# Mutating an antibody Fv against indole-3-glycerol phosphate synthase

The target was indole-3-glycerol phosphate synthase (trpC) from Aeropyrum pernix: MRDSFLQKAIASAKDRTSLLEEIAGNCSPKPGRPSLSSSIREWVYRVGGAVIAEYKRCSPSAGAISTLDPVSYVQATRDASAAYSVLTEPNWFCGSIELIPYFARYKPVLAKDFIVSETQIRIAACMGASAALLIMEALTPRELQELAAAASRYGVEVLVETPDASHAVEASRLAPGSIIGVNSRDLKTLRVDYEAMLREVSKAREQLPGEVILVAESGIDSPDKALKAFKAGAQAILVGTAFMKNPQLREKILAELLQIP

The starting binder was an antibody Fv: VH: EVQLVQSGAEVKKPGESLKISCKGSGYSFTSYWIEWVRQMPGKGLEWMGEIDPSDSYTKYEKNFKGQVTISADKSISTAYLQWSSLKASDTAMYYCARGTYFDLSPKYAFDIWGQGTLVTVSS VL: EIVLTQSPGTLSLSPGERATLSCRSSQSLYHDDSNTYLHWYQQKPGQAPRLLIYKVSNRDSGIPDRFSGSGSGTDFTLTISRLEPEDFAVYYCMQGTHYPLTFGGGTKVEIK

The site consisted mostly of target loops. One stretch, R185 to D193, mixed charged side chains with the hydrophobic L190 and V192. Another ran from K56 to S66, and helices contributed residues including F5, K8, T241 and K245.

Every structure and binding outcome here was computed, and none was measured in an experiment. Antibody residues are always marked heavy or light, and unmarked residues belong to the target. Numbering runs sequentially along each chain, without an antibody numbering scheme. The starting Fv, our first lead, could not be placed on the target with confidence.

1. Heavy F102W, in CDR-H3, left predicted binding unchanged and just as poor. Neither version had a reliable pose, so a larger aromatic ring was not enough by itself.

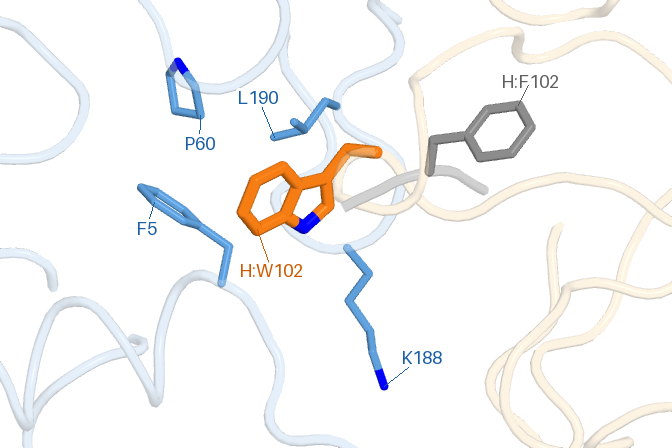
Heavy F102W is shown near target F5, P60, K188 and L190, with the old binder laid onto the new pose, the old side chain gray, the new one orange and target residues blue. In every panel, a dashed line is a polar contact in that particular model; some don't hold up in repeat predictions, and the text doesn't count them.

2. Heavy F102W with light Y30V/Y99W was predicted to be neutral. Shrinking a CDR-L1 side chain and enlarging one in CDR-L3 still gave no dependable complex, and the starting Fv remained the current lead.

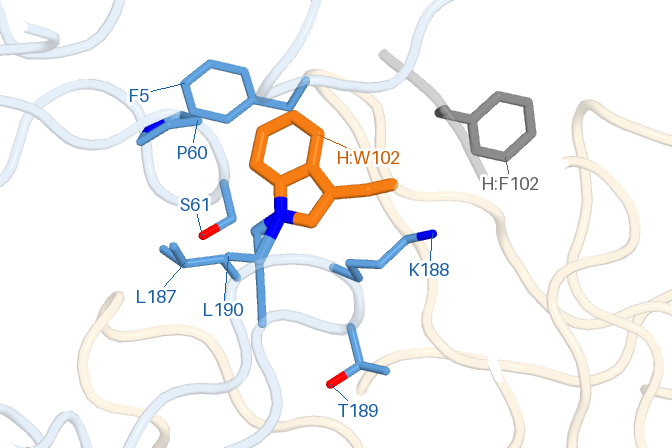
Heavy F102W appears beside target F5, P60, S61 and L187 to L190, with the old binder overlaid on the new pose.

3. With light D33E, in CDR-L1, predicted binding was greatly improved. A defined pose emerged, in which the glutamate lay against I65, T241 and K245, hydrogen-bonded to T241 and used its backbone to bond with K245. The charge was the same, so the extra methylene probably supplied useful reach in this arrangement. This variant became the current lead.

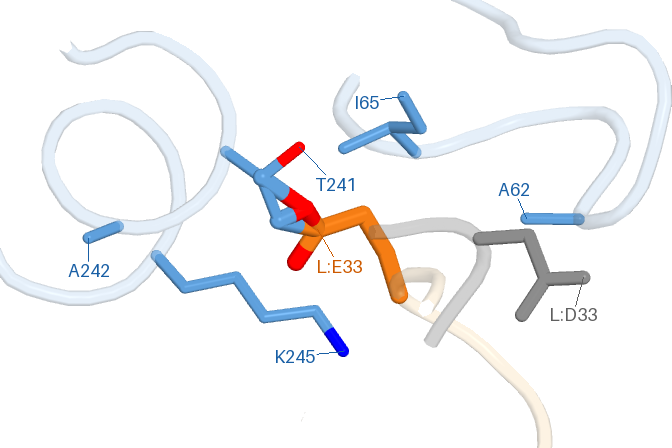
Light D33E is drawn among target A62, I65, T241 and K245, with the old binder superposed on the new pose.

4. Heavy F102T with light E33Q/T97E/H98V/Y99V was computed to be highly unfavorable. In the lead, heavy F102 rested on K188 and T189, light H98 touched V192, and light T97 and light Y99 paired their backbones with that of V192. The variant altered all of these along with the new glutamate, and its pose became uncertain. No single mutation could be blamed.

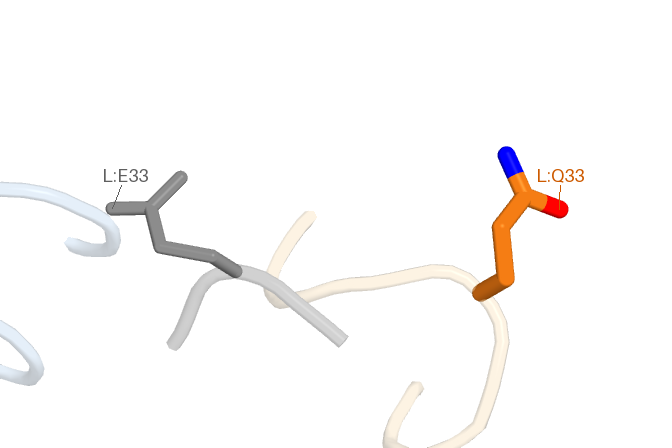
Light E33Q is shown with the old binder laid onto the new pose and no target residue near enough to draw.

5. Heavy W33Y/F102W with light E33D sharply reduced predicted binding. Both heavy-chain rings had contacted T189, and light E33 had held T241 and K245, but now no reliable placement remained. This was variant 1 with one extra mutation, so giving up the glutamate was a plausible cause.

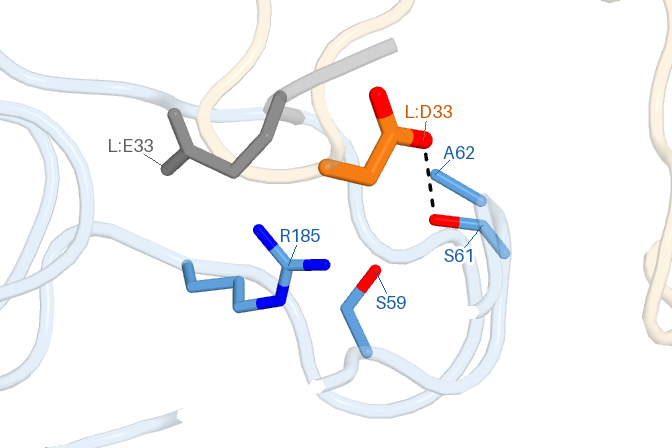
Light E33D appears near target S59, S61, A62 and R185, with the old binder overlaid on the new pose.

6. Heavy F102L with light E33T/H98L was predicted to be strongly deleterious. Leucines replaced the rings that had met K188, T189 and V192, while a short, neutral threonine replaced the glutamate beside T241. Any of these might explain why the Fv no longer settled into a clear pose. Variant 3 stayed the current lead.

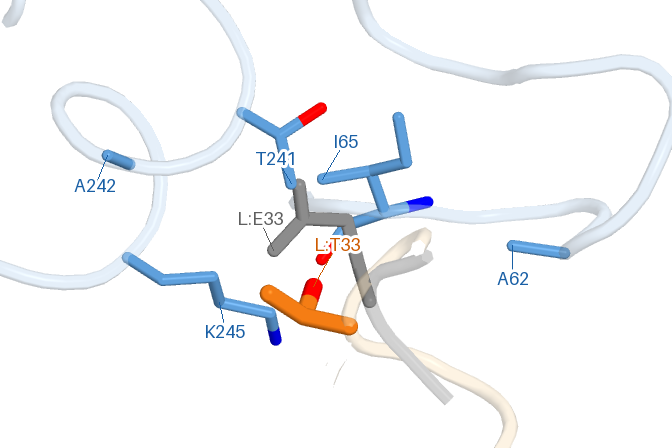
Light E33T is shown with target A62, I65, T241, A242 and K245.

7. Heavy F102W/S105E with light Y30V/E33D/T97D was computed to be slightly favorable. Where the phenylalanine had met K188 and T189, heavy W102 nestled against F5, P60, S61 and L190, a largely nonpolar patch suited to an indole. Light V30 gave up the tyrosine's contacts with D221 and T241, and light D33 moved to S61 and A62, hydrogen-bonding to the serine. Light D97 kept the backbone bond to V192, while heavy E105 made no lasting contact. Light E33 was thus dispensable in this setting, although no one mutation could take the credit. All five were carried forward.

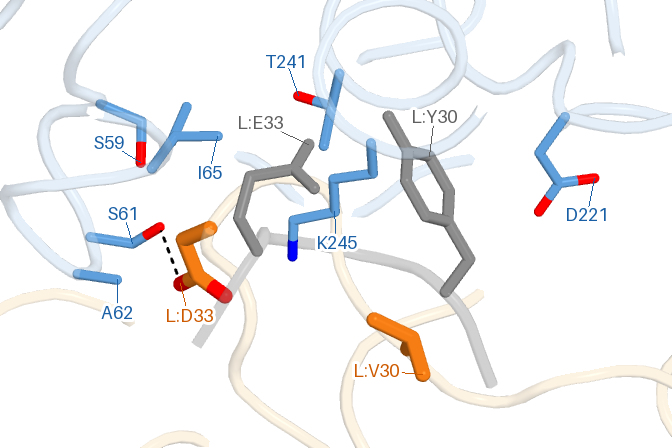
Light Y30V/E33D is drawn with target residues including S61, A62, D221, T241 and K245.

8. Light H31Y/N35Y reduced predicted binding. Both original CDR-L1 residues had only grazed the target. Light Y31 brushed T241 and K245 and light Y35 leaned on A62, but heavy W33 and heavy D52 lost their hold on K188, including a salt bridge. The bulkier rings may have shifted the whole Fv.

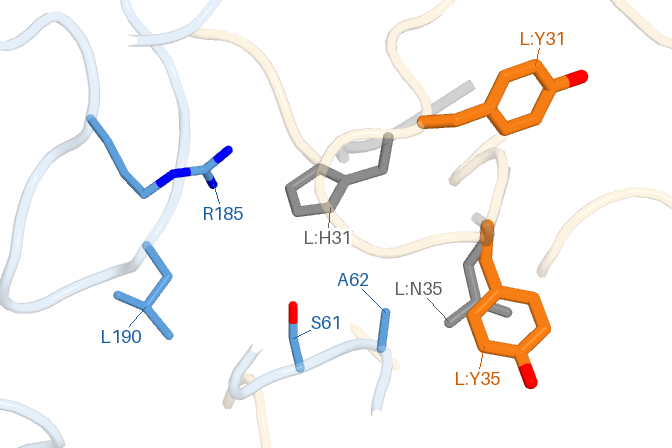
Light H31Y/N35Y appears alongside target S61, A62, R185 and L190.

9. After light S34E, in CDR-L1, predicted binding was essentially unchanged. A hydrogen bond to K245 became a salt bridge, with added packing against A62 and I65. However, the bridges from heavy D103 to K8 and from light D32 to K56 disappeared, perhaps cancelling the gain. Variant 7 remained the current lead.

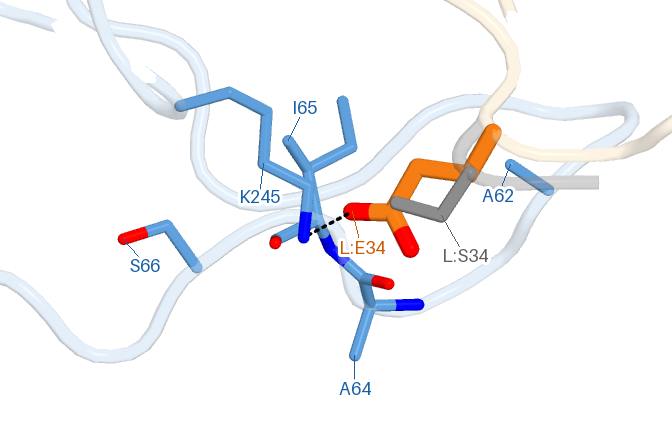
Light S34E is shown among target A62, A64, I65, S66 and K245.

10. Heavy S54Y/E105S was predicted to be severely deleterious. Neither original residue, in CDR-H2 and CDR-H3 respectively, had touched the target consistently, yet the variant had no trustworthy pose. The contacts did not explain this result.

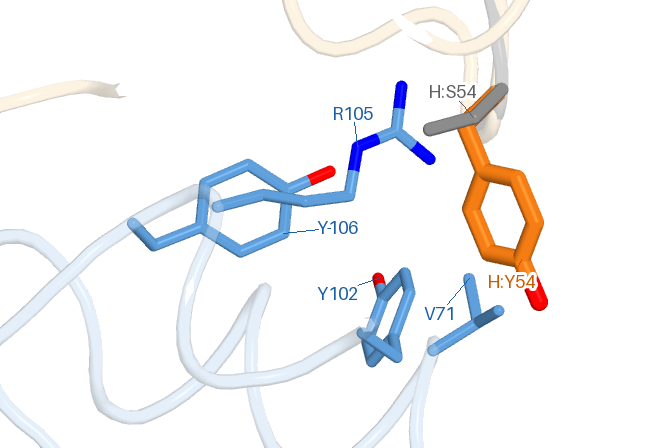
Heavy S54Y is drawn near target V71, Y102, R105 and Y106, with the old binder superposed on the new pose.

11. Heavy L104S, in CDR-H3, was computed to be probably unfavorable. Packing against R2 gave way to a hydrogen bond with it, and heavy W33 exchanged K188 for R191. The polar contact may not have repaid the lost packing in this background, and the lead was kept.

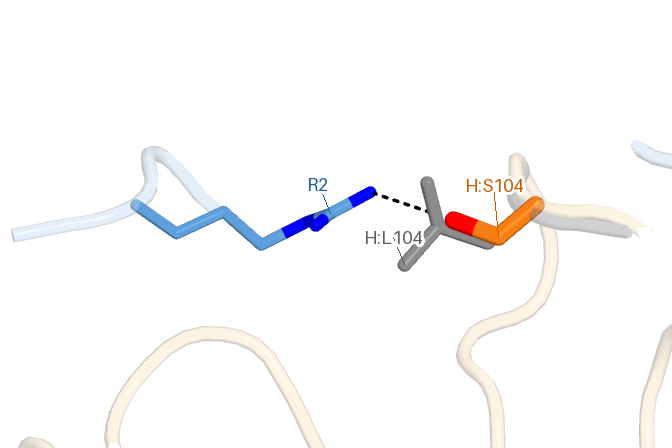
Heavy L104S is shown beside target R2.

12. With light D32T/D97T, predicted binding was greatly reduced. Light D32 had formed salt bridges with K56 and R185, whereas light D97 had bonded to V192 through its backbone. The variant could not be placed reliably. Threonine at light 97 had made that same backbone bond in variant 3, so losing light D32 was the likelier cause, though it was not tested alone.

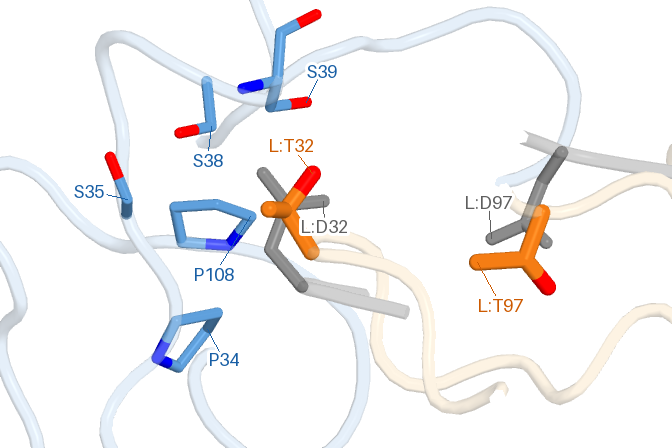
Light D32T/D97T appears with target P34, S35, S38, S39 and P108, with the old binder laid onto the new pose.

13. Heavy L104S with light S34E/D97Y was predicted to be strongly beneficial. Light Y97 preserved the backbone bond to V192, added packing along L190, R191 and V192, and hydrogen-bonded to R185 and the L190 backbone. Light E34 turned the hydrogen bond with K245 into a salt bridge and also engaged I65 and S66, while heavy S104 let go of R2. The other two mutations had not helped singly, which pointed to the tyrosine, with its broad ring and polar tip, though the three may have cooperated. This became the current lead.

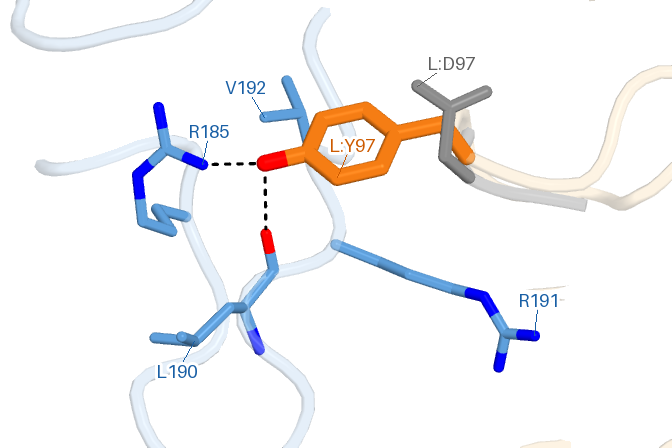
Light D97Y is shown with target R185, L190, R191 and V192.

14. Light H31Y/E34G was computed to be unfavorable. Glycine surrendered the glutamate's contacts with I65, S66 and K245, while light Y31 merely traded glancing contacts with R185 and F243 for one with D221. The missing glutamate offered a likely explanation, but light H31Y had also featured in the setback of variant 8.

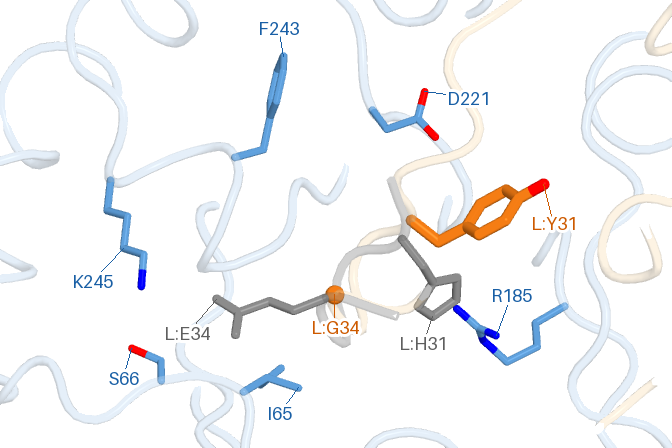
Light H31Y/E34G is drawn with target I65, S66, R185, D221, F243 and K245.

The best design overall was variant 13, with predicted binding greatly improved over the start. It carried heavy F102W/L104S/S105E and light Y30V/S34E/T97Y: VH: EVQLVQSGAEVKKPGESLKISCKGSGYSFTSYWIEWVRQMPGKGLEWMGEIDPSDSYTKYEKNFKGQVTISADKSISTAYLQWSSLKASDTAMYYCARGTYWDSEPKYAFDIWGQGTLVTVSS VL: EIVLTQSPGTLSLSPGERATLSCRSSQSLVHDDENTYLHWYQQKPGQAPRLLIYKVSNRDSGIPDRFSGSGSGTDFTLTISRLEPEDFAVYYCMQGYHYPLTFGGGTKVEIK

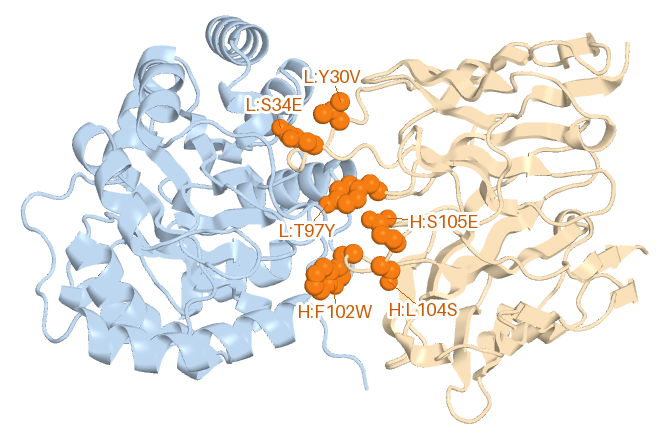
The whole final complex is shown with the target pale blue, the binder pale orange and side chains that differ from the start as orange spheres.

So what did this target want? First, the predictions favored aromatic residues along the R185 to D193 loop. Light Y97 and light Y99 combined packing and hydrogen bonds with backbone pairing to V192, supported by heavy W33, heavy Y57 and heavy Y108. Nearby, heavy W102 covered F5, P60, W92 and L190, although tryptophan alone had not rescued the starting Fv.

Second, they favored acidic side chains facing the target's lysines and arginines. Heavy E35 and heavy E50 paired with R191, heavy D52 and heavy D55 with K188, heavy D103 with K8, light D32 with K56, and light E34 with K245. Heavy K59 supplied the reverse pairing with D186. The heavy-chain pairs were seen in the model but never probed by mutation.

Finally, the predictions argued against removing the acids at light 32 and light 34, placing tyrosine at light 31, or making heavy S54Y/E105S, with each warning drawn from combined mutations. Context mattered too: glutamate at light 33 was favored in the starting background, yet the best design carried aspartate there.